Engineer: The target is a pyridoxamine 5'-phosphate oxidase N-terminal domain-containing protein from Malaciobacter.

Target sequence: MLNEFINSFKSIILASIDENDFPFNSYAPFIKYNNRYYVYLSDMAKHARNLKSNPKVSIFFIEDENNCENIFARKRVIFQANSTIIKRGSDKFESILDKFENLDKKTVKMTRKMSDFNLFELEVNYGEAVFGFGRAYNIGGKNFDELIQRENQKAHTSK

Starting minibinder: MTAKEIGKILKVFLKNAKEEKLSKKEVKGILIYMFQGSDPYNFKDSPPEVRRLVKRAFKEIDESE

Structure prediction before any mutation:
Amino acid sequence: MLNEFINSFKSIILASIDENDFPFNSYAPFIKYNNRYYVYLSDMAKHARNLKSNPKVSIFFIEDENNCENIFARKRVIFQANSTIIKRGSDKFESILDKFENLDKKTVKMTRKMSDFNLFELEVNYGEAVFGFGRAYNIGGKNFDELIQRENQKAHTSK
Amino acid sequence: MTAKEIGKILKVFLKNAKEEKLSKKEVKGILIYMFQGSDPYNFKDSPPEVRRLVKRAFKEIDESE
């Protein structure tokens, strides 16, 4: 359920922290590999500059509102992560960029040659999911891939 | 980023787009994506020479269809 939902996306919504400490929403195509998330961003984009100055980022997956059964319970996943830059020309950089070429070969081949693009690795440290009304979960486990039902916890706290 | 750095990036971008034989629609899309959170048509924060290069590139793309 969780992996199937995440794997249905080719891009993610990011919330980065700008130079004024305000949240900044953006999006990017991404690669998921070994429980890490990767985005490939130009220095000309504000979200890349934000991540260079503050590594904290939120990652957001949400179903299209036109496809939802209940607008108050749209299926979604929220992660919080820390970003690091992967060195251009390293084995990891080349391996992940090969995977990005499967998304859009022409665009990635062209941008891969450009030094203003940086590969960011996003390591998750918090997660939650909603897969319908009354179906809220924490995401846990060492790999942040295990759903932990919140219903019992909410029943105890709602007294 | 400095005006000089941005100008160099845009020149490399346009050269690489021609070499990879990207369509004008593809070039426009990637350029818009590269400026996410910045407004290439609103030149308030961009140096004049960068704004001129960006404006020329978008105009060339729009006029070729």

Analyst: All structures and binding effects here are computed, not measured.

Engineer: Round 1 makes I9L and E19M in the binder's first helix. Ile9 rests against target Met44 and Asp116, and Glu19 forms a salt bridge with target Lys113. What happens?

Analyst: The variant is predicted to bind worse and cannot be placed reliably on the target. Methionine cannot keep the salt bridge, and leucine branches differently, so either could be responsible.

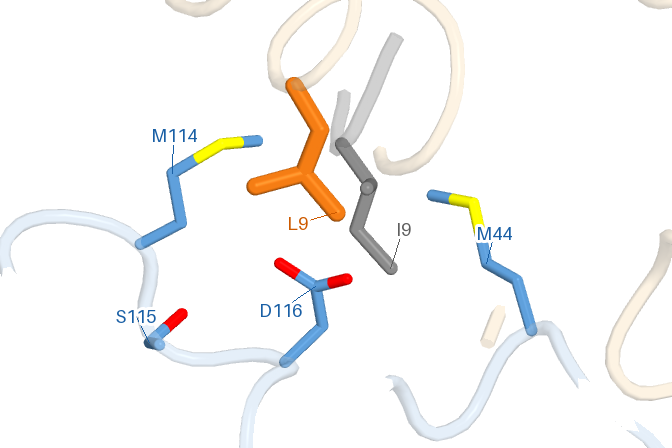
Close-up of I9L near target Met44, Met114 and Asp116, with old side chains gray, new ones orange and target residues blue throughout. The close-ups each come from a single predicted structure, whose polar contacts are dashed; only those that persist from model to model count as bonds in the text.

Engineer: What about I30V with S38M? Ile30, in the second helix, touches target Thr107 and Met110, while loop residue Ser38 has no lasting contact.

Analyst: The pair is predicted to be neutral, so the parent stays. Val30 keeps both partners and Met38 finds none, suggesting that a smaller branched side chain suffices at 30.

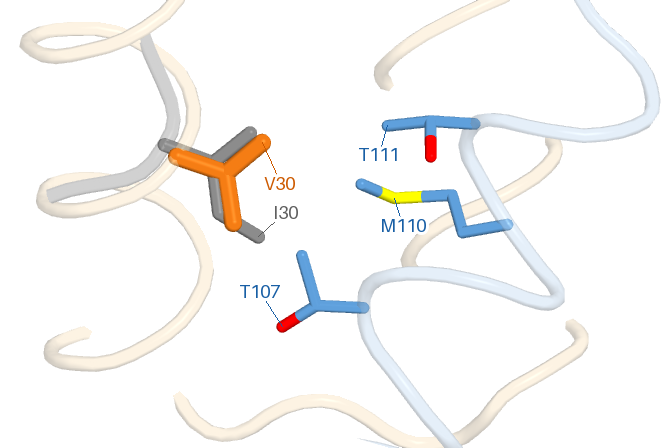
Close-up of I30V with target Thr107, Met110 and Thr111.

Engineer: Round 3 combines L10R and F13W in the first helix. Leu10 meets target Met44, and Phe13 lies against target Met110 and Met114.

Analyst: This underperforms in silico, with no dependable binding geometry. A charge beside greasy methionine may be costly, or tryptophan may be too bulky.

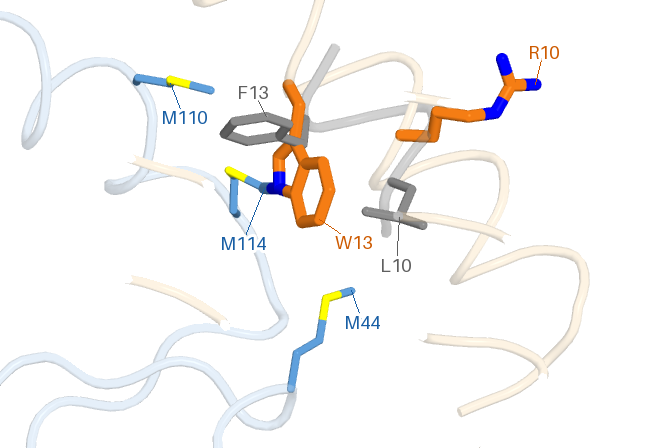
Close-up of F13W and L10R with target Met44, Met110 and Met114.

Engineer: And E26Q with Q36E? Glu26 in the second helix grazes target Lys106. Gln36, in a loop, contacts target Ser26, Ala45 and His47 and hydrogen-bonds to the Tyr27 backbone.

Analyst: Predicted affinity is about unchanged, and neither is kept. Gln26 has no stable partner. Glu36 retains Ser26 and His47 but loses Ala45 and the hydrogen bond, which therefore seems dispensable here.

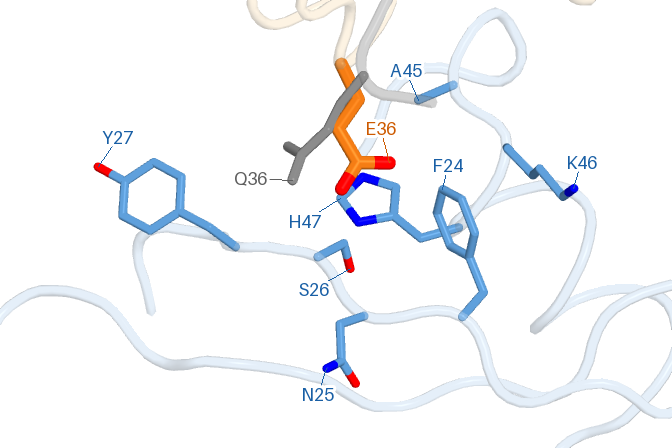
Close-up of Q36E with target Ser26, Tyr27, Ala45 and His47.

Engineer: Round 5 brings V12A, I30V and F35I. Val12 in the first helix brushes target Met114. In the second, Ile30 touches target Thr107 and Met110, and Phe35 touches Met44.

Analyst: The combination is predicted to bind better and becomes the parent. Ala12 makes no lasting contact, while Val30 and Ile35 keep their partners. Binder Glu20 now reaches target Lys109, binder Lys21 makes a backbone hydrogen bond to Lys106, and binder Tyr33 adds Ala28. Smaller side chains may let the helices settle closer, though no single substitution can take the credit.

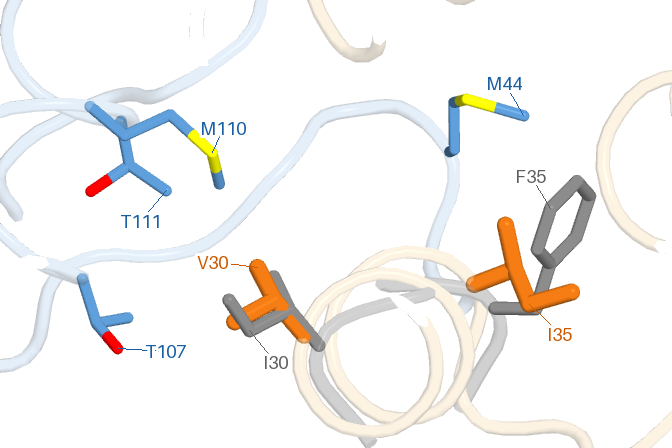
Close-up of I30V and F35I with target Met44, Thr107 and Met110.

Engineer: How do E20S and Y33L fare? Glu20 in the first helix touches target Lys109 and Met110 and pairs with Lys113. Tyr33 in the second covers target Tyr27, Ala28 and Pro29.

Analyst: They are predicted to be deleterious. Neither new residue holds a contact, and binder Glu19 also loses its salt bridge. Serine probably lacks the necessary charge and reach, and leucine the broad ring that lies against the target's strand.

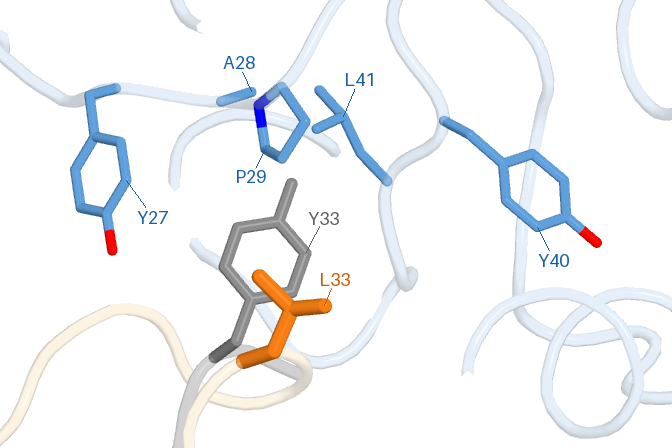
Close-up of Y33L with target Tyr27, Ala28 and Pro29.

Engineer: Round 7 has S46F in a loop and V50A in the third helix. Neither original residue has a consistent target contact.

Analyst: This outperforms the parent in silico, and both carry forward. Phe46 reaches target Met44, Ala50 stays off the interface, and binder Asp45 gains a salt bridge with target Arg49, although binder Val30 loses Met110. Added hydrophobic cover for Met44 is a plausible cause, but it is not isolated.

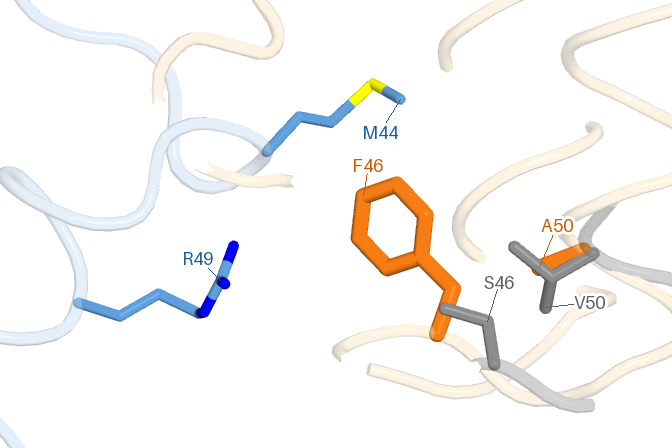
Close-up of S46F and V50A with target Met44 and Arg49.

Engineer: What of K21T and L22M, in the loop after the first helix? Lys21 skims target Lys106, and Leu22 sits against Lys106 and Met110.

Analyst: The variant ranks about level with the parent, which is retained. Both replacements keep the same contacts, though binder Ala17 loses target Met110. Methionine seems an adequate hydrophobic stand-in for leucine.

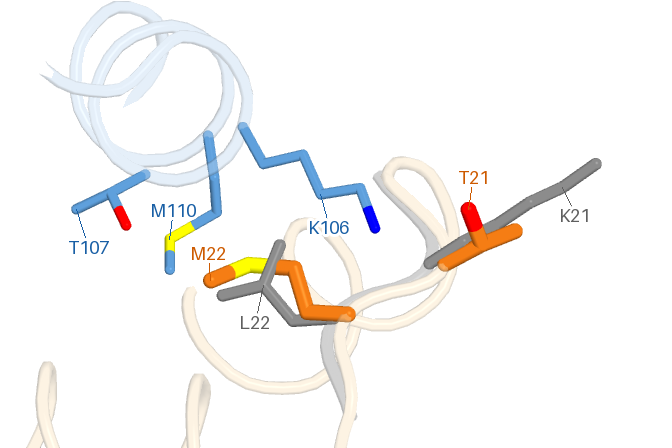
Close-up of L22M and K21T with target Lys106, Thr107 and Met110.

Engineer: Round 9 pairs E20K with Q36H. Glu20 touches target Lys109 and Met110 and bridges to Lys113. Gln36 contacts target Ser26 and Tyr27 and hydrogen-bonds to the backbones of Tyr27 and Lys46.

Analyst: Predicted affinity is far lower, and no trustworthy complex emerges. Lys20 would bring positive charge to the target's lysines, so repulsion is likely, although the rigid histidine ring could also fit poorly.

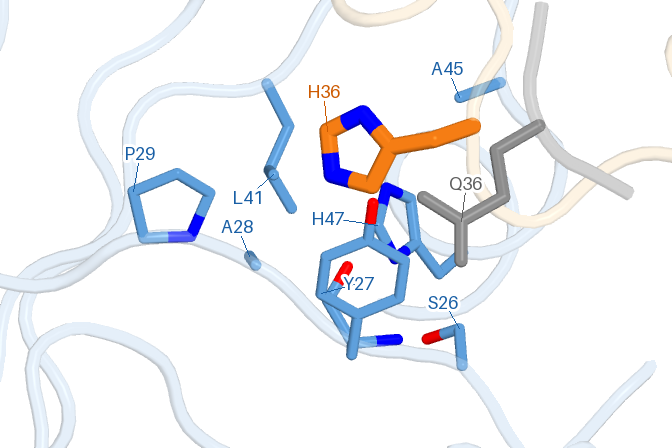
Close-up of Q36H with target Ser26, Tyr27, Ala45 and His47.

Engineer: And L10I with V54A? Leu10 leans on target Met44, which Val54 in the third helix only brushes.

Analyst: That ranks worse. Ile10 has only a faint hold on Met44, and Ala54 has none. Neighboring contacts shift, with binder Met34 gaining Met44 but losing its backbone hydrogen bond to target Ala45. The hydrophobic enclosure around Met44 may have loosened.

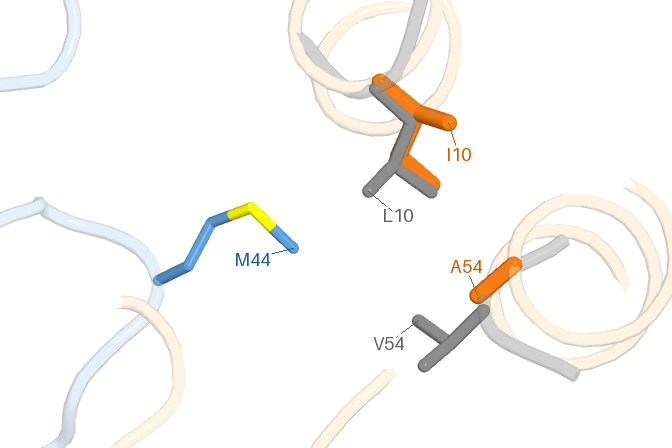
Close-up of L10I and V54A with target Met44.

Engineer: Round 11 makes A17M and M34Q. Ala17 in the first helix touches target Met110. Met34 in the second contacts target Met114 and Phe117 and shares a backbone hydrogen bond with Ala45.

Analyst: It is predicted to bind much worse. Met17 only grazes Met110. Gln34 keeps Ala45 and Phe117, loses Met114, touches Met44 and hydrogen-bonds to Ser42 and Asp116. Those bonds may not repay the cost of burying a polar amide, and position 17 may lack room for methionine.

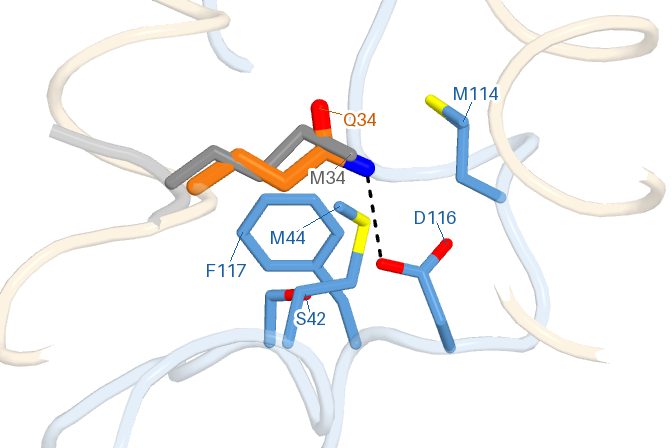
Close-up of M34Q with target Ser42, Met44, Met114, Asp116 and Phe117.

Engineer: What happens with I9R and Y33M? Ile9 contacts target Met44 and Asp116, and Tyr33 spans target Tyr27, Ala28 and Pro29.

Analyst: The design underperforms badly in silico, with no reliable placement. Arginine might have paired with Asp116, but it probably suits Met44 poorly, and methionine removes the ring at 33. Either could explain the drop.

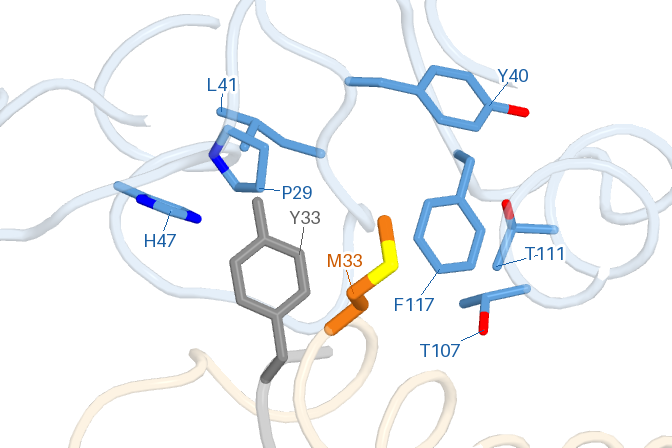
Close-up of Y33M with target Pro29, Tyr40, Leu41 and Phe117.

Engineer: Round 13 combines N16Y, V30L and M34Q. Asn16 in the first helix touches target Met110 and Lys113, Val30 touches Thr107, and Met34 meets Met114, Phe117 and the Ala45 backbone.

Analyst: Predicted affinity is lower. Tyr16 trades Met110 for Met114, Leu30 adds Met110 and Thr111, and Gln34 again bonds to Asp116 while losing Met114. Both Gln34 variants fall behind, suggesting a hydrophobic preference there, though other substitutions accompany it each time.

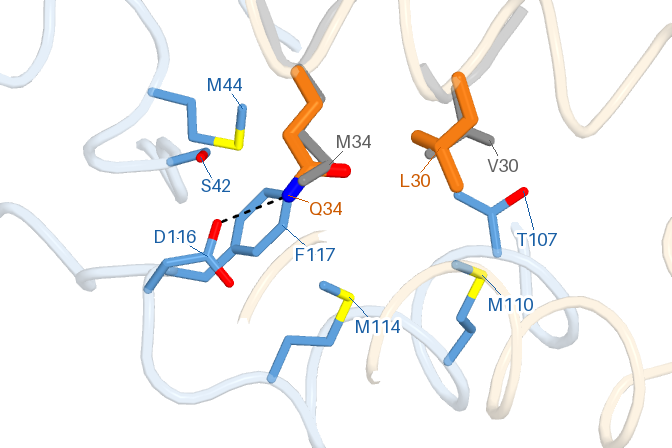
Close-up of M34Q and V30L with target Thr107, Met110, Met114, Asp116 and Phe117.

Engineer: How about the loop substitutions K21Q and G37W? Lys21 lightly touches target Lys106, and Gly37 skims target Phe24 and Lys46.

Analyst: They are predicted to be deleterious. Gln21 still grazes Lys106, Trp37 finds no stable partner, and binder Ala17 and Leu22 both lose target Met110. The loop may need glycine's flexibility at 37.

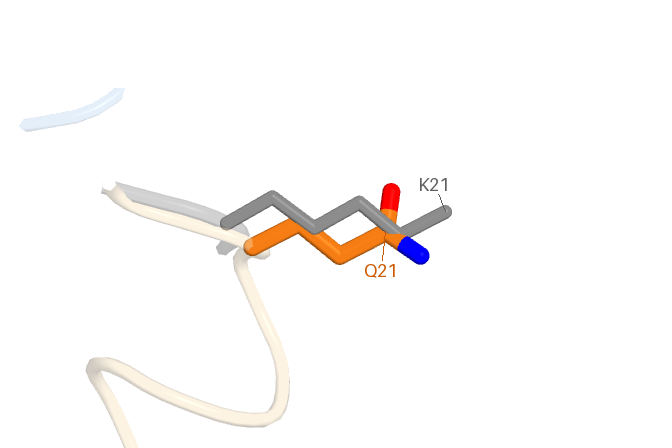
Close-up of K21Q, with no target residue near enough to be drawn.

Engineer: Round 15 has I9V and F46Y. Ile9 lies against target Met44 and Asp116, and Phe46 against Met44.

Analyst: This ranks worse than the parent. Val9 keeps both partners, and Tyr46 keeps Met44 while adding a hydrogen bond to target Arg49. Binder Ala17 and Met34 lose their contacts with target Met110 and Met114, respectively, but the contacts offer no clear explanation.

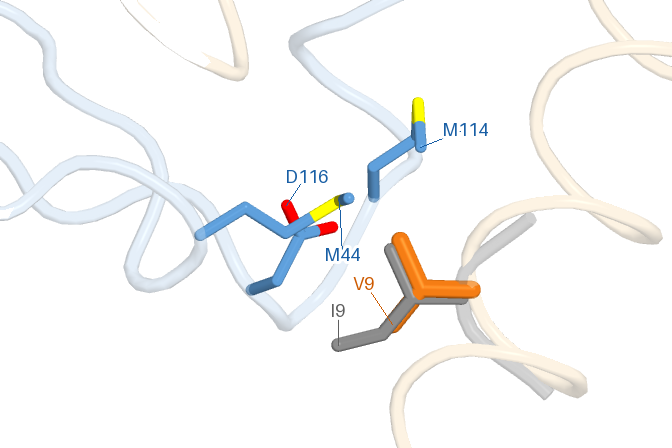
Close-up of I9V with target Met44, Met114 and Asp116.

Engineer: And L14F with K21G? Leu14 in the first helix has no lasting target contact, and Lys21 just reaches target Lys106.

Analyst: The pair is predicted to be beneficial and becomes the parent. Phe14 stays off the interface, while Gly21 makes a backbone hydrogen bond to Lys106. Threonine and glutamine also removed the charge at 21, in pairs that brought no gain, so glycine's backbone freedom or better internal packing by Phe14 seems a likelier cause.

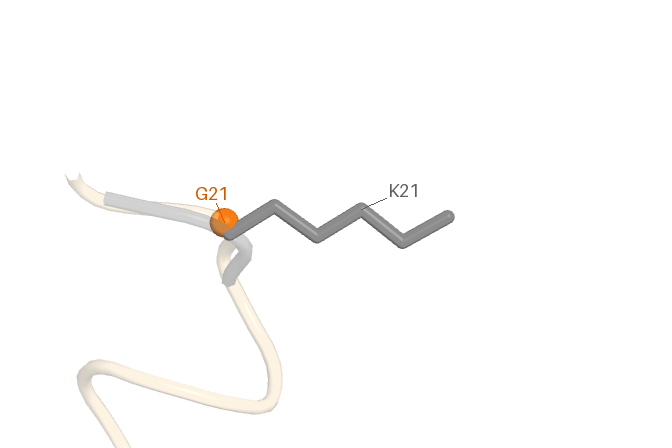
Close-up of K21G, with no target residue close enough to be shown.

Engineer: Which design is best overall?

Analyst: That last one, carrying V12A, L14F, K21G, I30V, F35I, S46F and V50A. It is predicted to bind far better than the start, with a confidently modelled interface.

Final sequence: MTAKEIGKILKAFFKNAKEEGLSKKEVKGVLIYMIQGSDPYNFKDFPPEARRLVKRAFKEIDESE

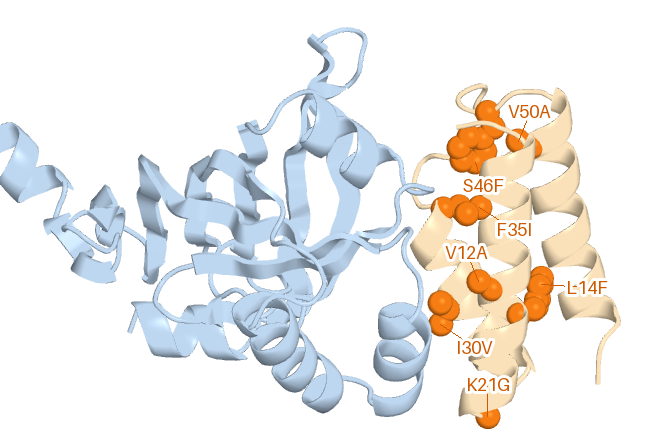
The final complex, with the target pale blue, the binder pale orange and side chains that differ from the start as orange spheres.

Engineer: What does this target want from a binder?

Analyst: The predictions favor hydrophobic cover for its methionines: binder Ile9, Leu10, Ile35 and Phe46 around Met44, and Phe13, Ala17, Leu22 and Met34 along Met110 and Met114. They favor an aromatic ring at binder position 33 against target Tyr27 to Pro29, with Gln36 alongside. Acidic side chains suit the basic patches, with binder Glu19 and Glu20 facing Lys113, Glu26 facing Lys106 and Asp45 facing Arg49. Small residues at 21 and 30 fit well.

Since substitutions always came in groups, individual preferences remain inferences. The predictions argue against positive charge at binder positions 9, 10 and 20, a polar side chain at 34, losing the ring at 33, and extra bulk at 13, 17 or 37.